# Supplementary Note: Interface Changes in a Minibinder Against an LTXXQ Motif Family Protein

One arginine stands out in this site, because three binder side chains meet it at once. The target is an LTXXQ motif family protein from *Dyadobacter*, and the binder is a 64-residue helical minibinder.

Target sequence: MRFFAIAIFAFFVGMHQAQAQNFKAELKKLDSEIKAAYKNKKLTELEYSKLQREQDVILAAIEKAQADDIVTPDEKNKIHSKIVRSKKRLAKYKTNREVY

Starting binder sequence: SFAERERRFRRKLRAVAREYAGEVPSMSDDQIVDLADARLGRETEMVTDDEEIDLFRAVAAEAQ

Predicted structure:
Amino acid sequence: MRFFAIAIFAFFVGMHQAQAQNFKAELKKLDSEIKAAYKNKKLTELEYSKLQREQDVILAAIEKAQADDIVTPDEKNKIHSKIVRSKKRLAKYKTNREVY
Amino acid sequence: SFAERERRFRRKLRAVAREYAGEVPSMSDDQIVDLADARLGRETEMVTDDEEIDLFRAVAAEAQ
Repeated sequence: MRFFAIAIFAFFVGMHQAQAQNFKAELKKLDSEIKAAYKNKKLTELEYSKLQREQDVILAAIEKAQADDIVTPDEKNKIHSKIVRSKKRLAKYKTNREVY
Repeated sequence: SFAERERRFRRKLRAVAREYAGEVPSMSDDQIVDLADARLGRETEMVTDDEEIDLFRAVAAEAQ
């Protein structure tokens, strides 16, 4: 019984830490995609600069949420929304070469 | 300077919010971002995110 309760607590703690690490991993993957798109000349200098600024903002949001040891549902939703928005921008910039 | 470009971006963002004020109450955050990016995104290094969305909604509400 005691070992089962300890495992449940460790599981919940592990789930919260895994969620924060999932955001950082997702952001790192997105950062790699941004850099690849820039290297392949699919982004203008301005577009690359905008995405880089956005990456810094998202990382700061993740680190702020982690400072509490627990990422709240509201912080999770905001971080997720920022990452999704950044992915949409990258996709648009990669295909919007004639953005006039 | 960056501060001047930021002021110009926010001024233009407020102008767009006033123009669309009647529609803003029915717009999602993503729709606001898409509109702002379409109207302003090619002219500036600034991105539309949570603070800009809040400003957009506040200005639209005042214009109503």

That arginine is target Arg85. In the starting design, binder Val33 packs against it, and binder Asp49 and Asp50 form salt bridges with it and with target Lys82. Binder Asp37 pairs with target Arg89. Elsewhere, binder Phe2 lies against target Arg53, Val47 covers target Lys50, and the backbones of Gly41 and Thr48 hydrogen-bond to target Lys50 and Arg89. The site is largely basic, with acidic Glu47, Glu54 and Glu98 at its margins.

All structures and effects described here are computed from modelled interfaces; none has been measured. Each candidate is compared with the baseline, meaning the best design so far.

## 1. D37P, E45D and D49E

This candidate, changed in helices 2, 3 and 4, is expected to be a much weaker binder, so the baseline stays. Asp37 and Asp49 hold salt bridges to the target's basic residues, while Glu45 only grazes Lys50 and its neighbours. With the changes, the model finds no reliable placement. Proline cannot replace Asp37's charge, which may contribute; the shares of the other two are unknown.

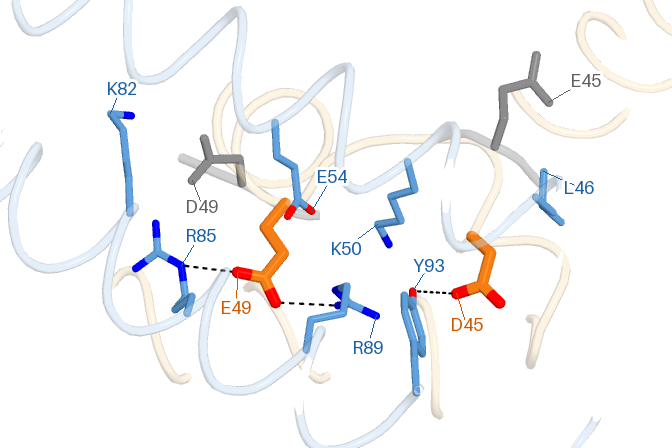
D49E and E45D near target Lys50, Lys82 and Arg85, with the old side chains gray, the new ones orange and the target's residues blue. In every panel, a dashed line is a polar contact in that particular model; the discussion ignores those that don't recur across predictions.

## 2. F2Y, D37S and D50K

Together these changes are expected to reduce affinity greatly, and the baseline is kept. Phe2 packs on target Arg53, Asp37 pairs with Arg89, and Asp50 pairs with Lys82 and Arg85. No dependable pose remains. A plausible reason is charge: D50K sets a positive side chain where the target is already positive, and serine leaves Arg89 without a partner.

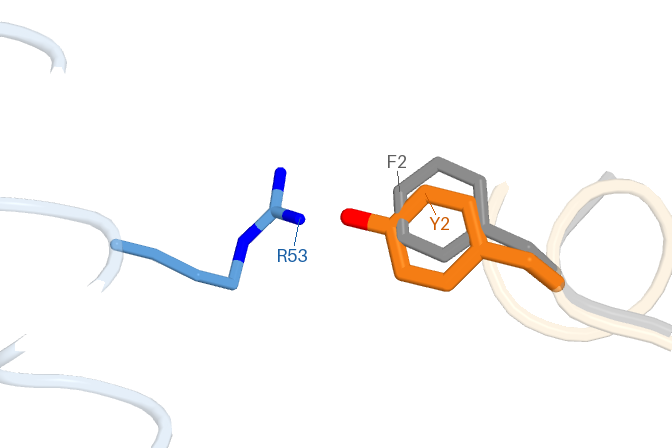
F2Y beside target Arg53, with the variant laid onto the baseline's pose.

## 3. F2E, M46D and D49Q

A far weaker binder is predicted, and nothing carries forward. Before the changes, Phe2 packs on target Arg53, Met46 lightly meets Lys50, and Asp49 bridges Lys82 and Arg85. Afterwards the binder has no trustworthy position. Glutamine is polar but uncharged, so losing Asp49's salt bridges probably matters, though the three effects cannot be separated.

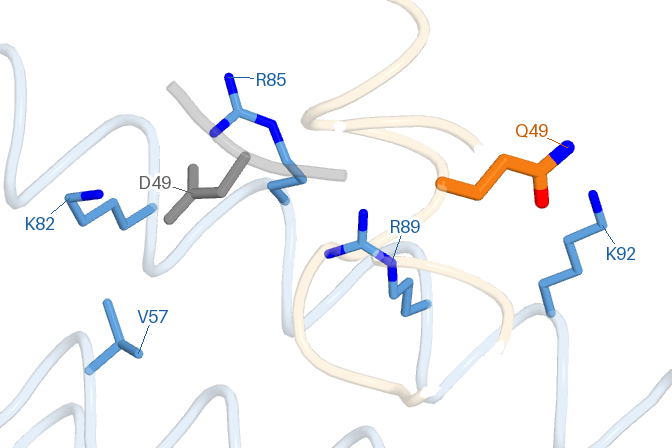
D49Q near target Lys82, Arg85 and Arg89, with the variant laid onto the baseline's pose.

## 4. G41F, R42Y and D49I

This candidate is expected to bind much more weakly than the baseline, which remains in place. Gly41 offers a backbone hydrogen bond to target Lys50, Arg42 brushes Leu46, and Asp49 makes its salt bridges. The altered complex is not placed with confidence. Isoleucine is greasy and uncharged, a likely poor match for Lys82 and Arg85.

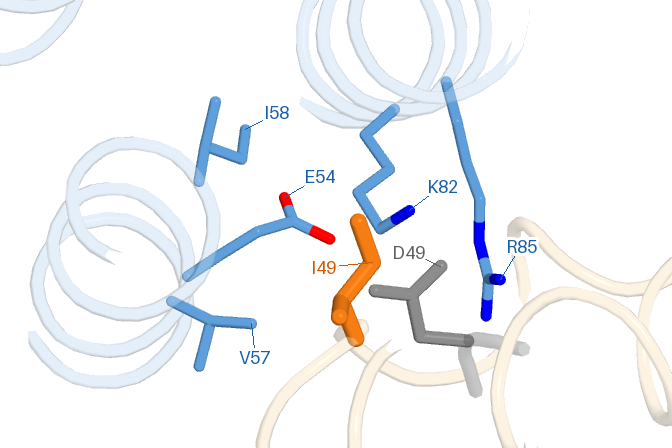
D49I near target Glu54, Val57, Lys82 and Arg85.

## 5. F2Q, M46H and T48A

The predicted effect is a large loss of affinity, leaving the baseline unchanged. Phe2 covers target Arg53, Met46 is only marginally in contact with Lys50, and Thr48 hydrogen-bonds to Arg89 through its backbone. Again the model gives no firm pose. Glutamine lacks the aromatic face that Phe2 lays on Arg53, which may be part of the cause.

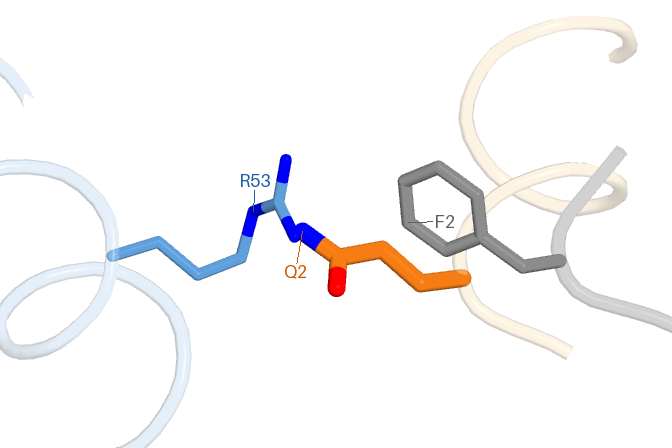
F2Q beside target Arg53, with the variant laid onto the baseline's pose.

## 6. D30W, D37Y and E45M

Much weaker binding is expected, so these changes are dropped. All three remove an acidic side chain: Asp30 sits near target Arg85 and Lys88, Asp37 pairs with Arg89, and Glu45 skims Lys50 and Arg53. The modelled interface is no longer defined. Removing three negative charges from a basic surface is a likely contributor.

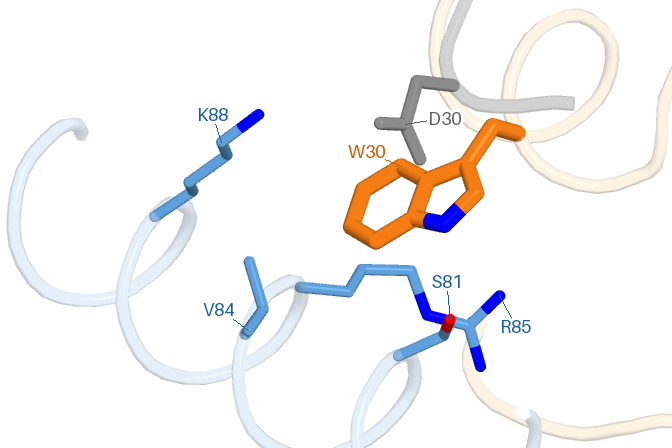
D30W near target Ser81, Val84, Arg85 and Lys88.

## 7. R42E, M46G and T48P

This set is expected to reduce affinity sharply, and the baseline holds. Arg42 and Met46 have only slight contacts, with target Leu46 and Lys50, whereas Thr48's backbone hydrogen-bonds to Arg89. The changed binder has no settled placement. Proline lacks the backbone N–H of other residues and stiffens the chain, so T48P may disturb the loop, but no change is isolated.

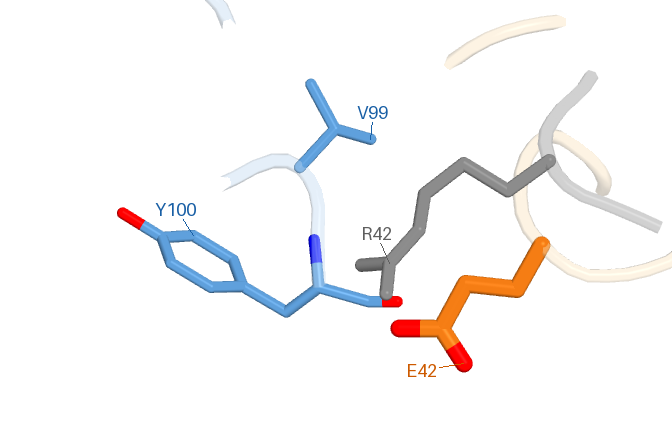
R42E near target Val99 and Tyr100, with the variant laid onto the baseline's pose.

## 8. A38R, E45A and L55T

This candidate is expected to be a much stronger binder and becomes the new baseline. Residues 38 and 55 have no steady target contact before or after. At 45, a glancing glutamate gives way to an alanine that packs on target Leu46 and Lys50. The binder also shifts: Val47's backbone now hydrogen-bonds to Lys50, Thr48 packs on Val57, and Asp49 pairs with Lys50 but no longer with Lys82. Alanine's small, nonpolar side chain probably suits the close approach to Leu46, though the gain belongs to the set.

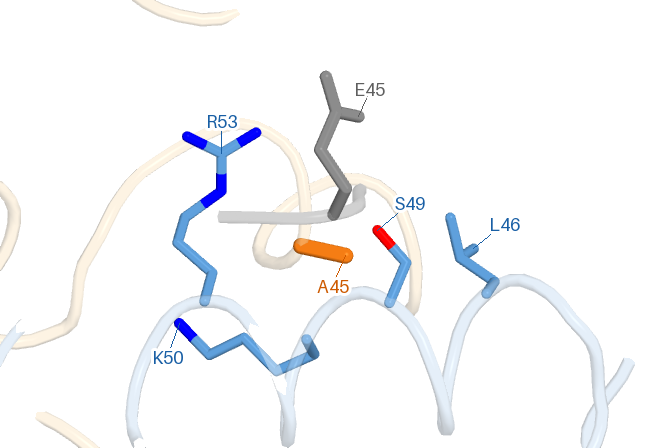
E45A near target Leu46, Ser49, Lys50 and Arg53.

## 9. R42E, A45G and E52L

Measured against the new baseline, this candidate is expected to be far weaker and is not kept. Glu42 gains packing on target Asn96, and Thr44's backbone gains a hydrogen bond to Lys50. Gly45, however, only skims the surface that Ala45 packs on, and Leu52 loses a faint touch on Lys50. Glycine has no side chain to fill that contact, a likely part of the loss.

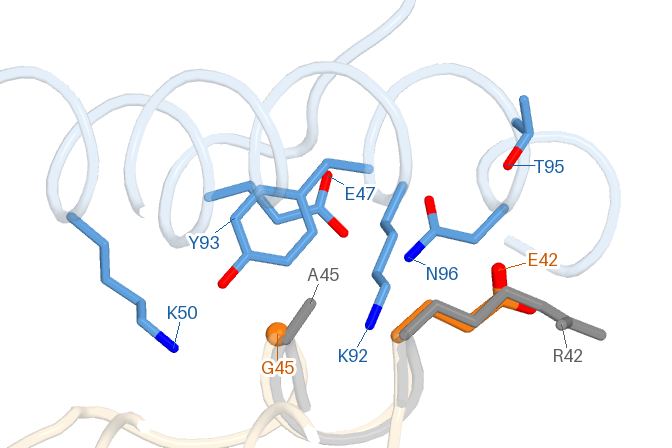
R42E and A45G near target Glu47, Lys50, Tyr93 and Asn96, with the old binder laid onto the new pose.

## 10. D30E, T48S and I53L

Affinity is predicted to fall heavily, and the baseline stands. Glu30 keeps Asp30's salt bridge with target Arg85. Ser48 merely grazes Lys50 and Arg53, where Thr48 packs on Arg53 and Val57; serine's missing methyl group may explain that. Leu53 loses a slight contact with Arg85. Arg42 gains a salt bridge with Glu47 and Thr44 a backbone hydrogen bond to Lys50, but Asp49 lets go of Glu54. These mixed contacts do not fully account for so large a drop.

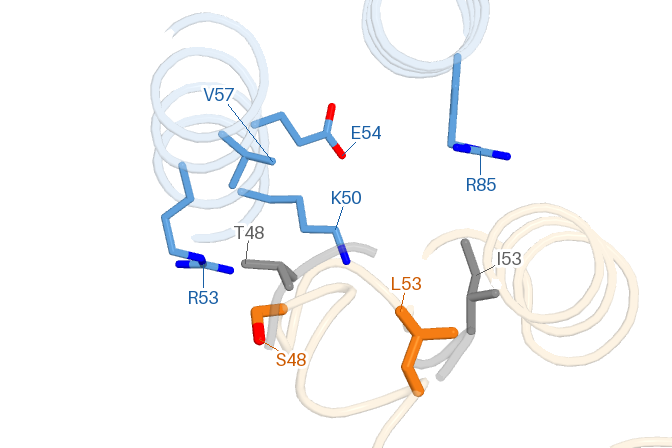
T48S and I53L near target Arg53, Glu54, Val57 and Arg85.

## 11. D49G, D50F and I53V

A much weaker binder is expected, and the baseline is retained. Asp49 forms salt bridges with target Lys50, Arg85 and Arg89, and its backbone hydrogen-bonds to Glu54; Gly49 leaves only light touches on Glu54 and Arg89. Phe50 trades a salt bridge with Lys82 for packing on Glu54, Val57, Ile58 and Lys82. Val53 makes no steady contact, and the binder sits differently. The added packing seems not to compensate for two lost negative charges.

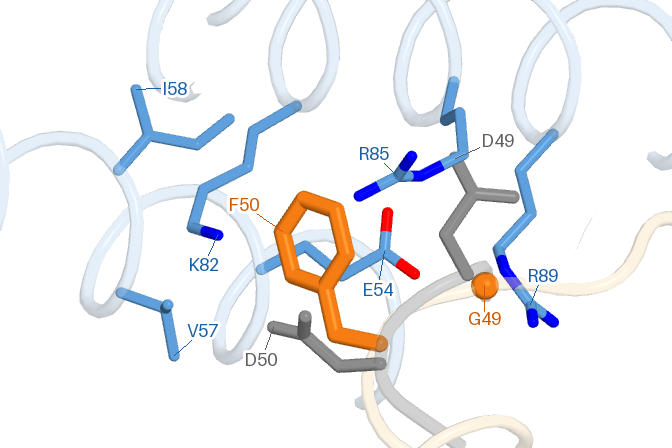
D50F and D49G near target Glu54, Val57, Lys82 and Arg85, with the old binder laid onto the new pose.

## 12. R14L, R42H and E52T

This candidate is expected to enhance affinity, a plain gain, and it becomes the baseline. Leu14 touches nothing on the target, as Arg14 did, and Thr52 loses only a faint contact with Lys50. The visible difference is at 42: Arg42 barely reaches target Leu46, whereas His42 hydrogen-bonds to Glu47 and packs on Glu47, Tyr93 and Glu98. Histidine's polar aromatic ring plausibly serves both roles, although the three changes are untested apart.

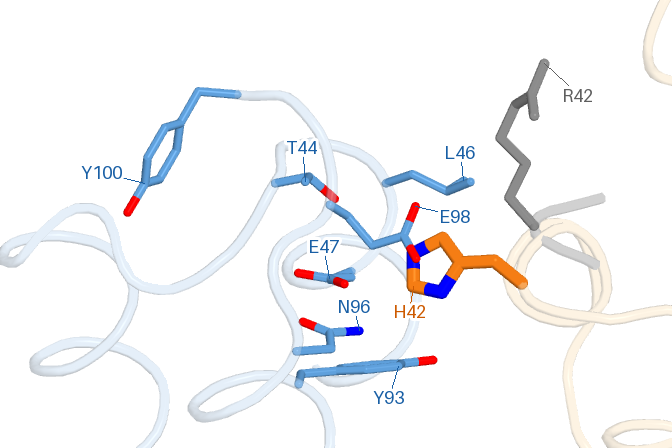
R42H near target Leu46, Glu47, Tyr93 and Glu98.

## 13. D37N, H42N and I53Q

Binding is expected to weaken greatly, so the baseline is unchanged. Asn37 loses the salt bridge with target Arg89, and Asn42 loses every contact His42 makes with Glu47, Tyr93 and Glu98. Gln53 has no steady contact. The pose shifts, and Asp49 stops packing on Glu54 and Arg85. Asparagine has neither aspartate's charge nor histidine's ring, which likely accounts for part of the loss.

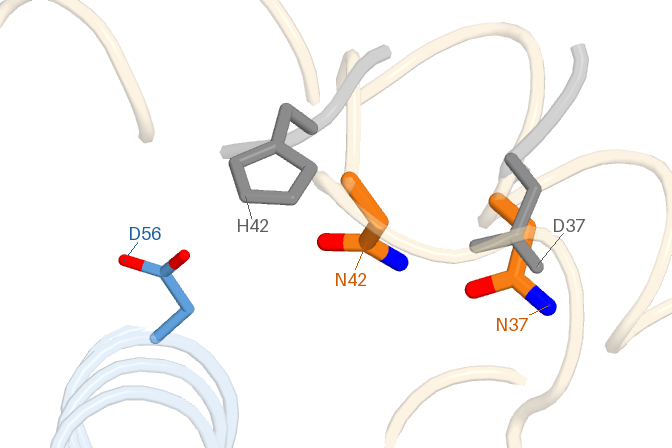
H42N and D37N, with target Asp56 drawn and the old binder laid onto the new pose.

## 14. D30Y, M46W and T48K

The prediction is a far weaker binder, and none of these changes is adopted. Asp30 pairs with target Arg85, Met46 packs on Leu46, and Thr48 packs on Arg53. With all three replaced, the model cannot place the binder securely. T48K brings a positive charge towards Arg53, a probable source of repulsion, but the bulky tryptophan and the lost aspartate may matter equally.

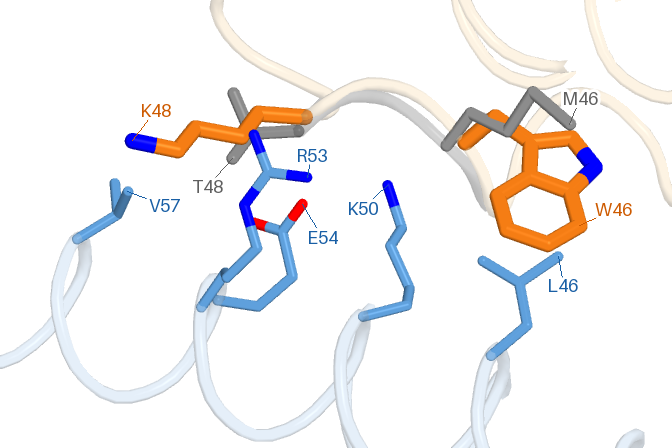
M46W and T48K near target Leu46, Lys50, Arg53 and Val57, with the variant laid onto the baseline's pose.

## 15. A45D, M46F and T48V

This candidate is expected to reduce affinity by a wide margin; the baseline remains. Asp45 and Val48 gain backbone hydrogen bonds to target Arg53 and Arg89, and other new contacts reach Lys50, Lys88 and Arg53. In exchange, Ala45 and Met46 lose their packing on Leu46, His42 releases Glu47, and Asp30 leaves Arg85. Charged Asp45 is probably a poorer neighbour for Leu46 than alanine.

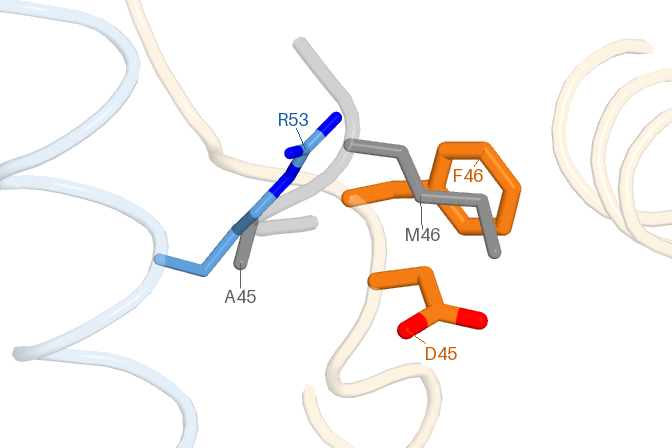
A45D and M46F near target Arg53, with the old binder laid onto the new pose.

## 16. M46F, V47L and E51L

A much weaker binder is predicted, and the baseline is kept. Phe46 gains a backbone hydrogen bond to target Arg53 but gives up Met46's packing on Leu46. Leu47 preserves the backbone hydrogen bond to Lys50, and residue 51 has no steady contact either way. Asp49 stops packing on Arg85. These modest differences do not explain the size of the loss.

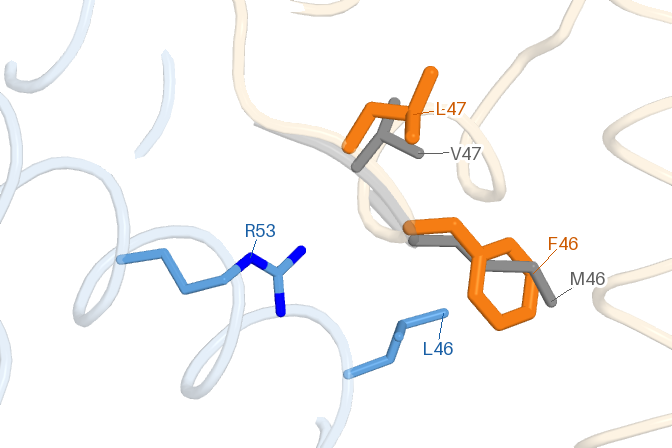
M46F and V47L near target Leu46 and Arg53.

## 17. D30R, A45K and E51D

Affinity is expected to drop severely, and the changes are set aside. Asp30 pairs with target Arg85, Ala45 packs on Leu46 and Lys50, and Glu51 is not in steady contact. The changed complex lacks a credible pose. Arg30 and Lys45 would each face basic target residues, so like-charge repulsion is a reasonable suspicion.

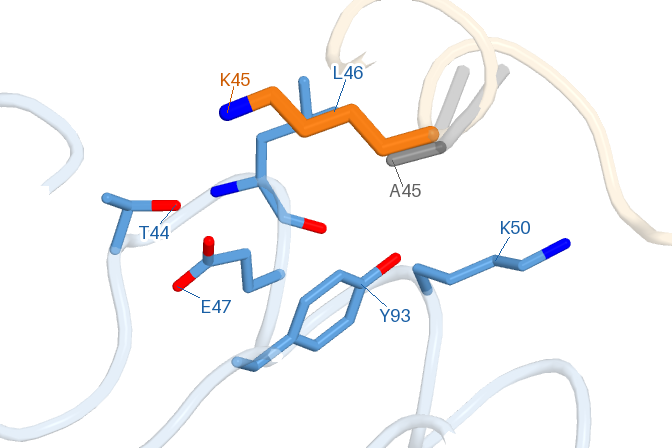
A45K near target Leu46, Glu47, Lys50 and Tyr93, with the variant laid onto the baseline's pose.

## 18. L13A, H42R and A45D

This candidate is expected to be a far weaker binder than the baseline. Arg42 only brushes target Leu46 and Lys50, losing His42's contacts with Glu47, Tyr93 and Glu98. Asp45 skims a surface that Ala45 packs on, and residue 13 touches nothing. The pose shifts: Thr48 and Asp50 gain links to Arg89 and Arg85, while Val47 and Asp49 lose theirs to Lys50. Arginine lacks histidine's aromatic ring, perhaps one reason Tyr93 is left uncovered.

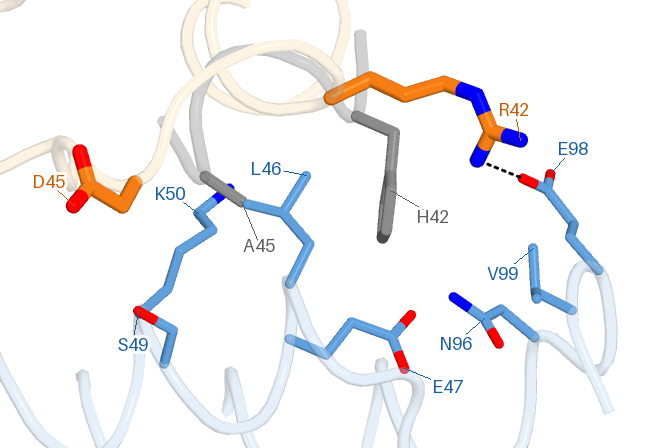
H42R and A45D near target Leu46, Glu47, Lys50 and Glu98.

## The best design and what the target wants

The best design is the candidate from section 12, which carries R14L, A38R, R42H, E45A, E52T and L55T. It is expected to be a much stronger binder than the starting design.

Final binder sequence: SFAERERRFRRKLLAVAREYAGEVPSMSDDQIVDLADRRLGHETAMVTDDETIDTFRAVAAEAQ

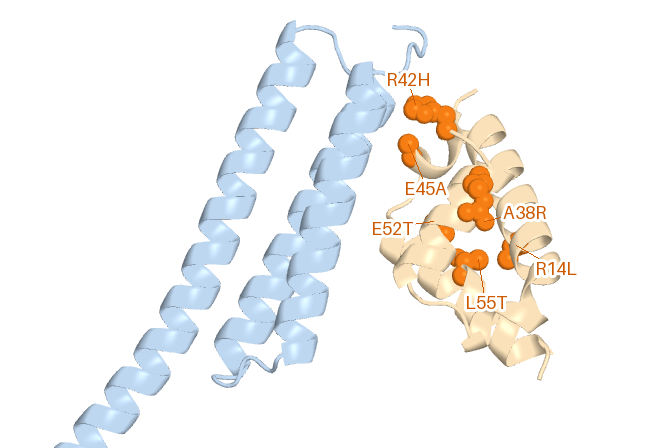
The whole final complex, target pale blue and binder pale orange, with side chains that differ from the start as orange spheres.

The predictions favor acidic side chains facing the target's basic surface. Binder Asp30 and Asp37 pair with Arg85 and Arg89, Asp49 with Lys50, Arg85 and Arg89, and Asp50 with Lys82. Every candidate altering one of these is predicted far weaker, even with the charge kept (D30E, D49E), but always alongside other changes.

Position 42 favors histidine, which meets Glu47, Tyr93 and Glu98. Position 45 favors small, nonpolar alanine against Leu46 and Lys50; glycine, aspartate and lysine all appear in weaker candidates. Methionine at 46 packs on Leu46, and none of its replacements comes with a gain. Val33 on Arg85, the Val47 backbone on Lys50 and Thr48 on Arg53 complete the interface.

The predictions advise against positive charge at 30, 45, 48 or 50, and against giving up the aspartates for greasy or neutral side chains. Since changes came in threes, these are preferences of position, not proven single effects.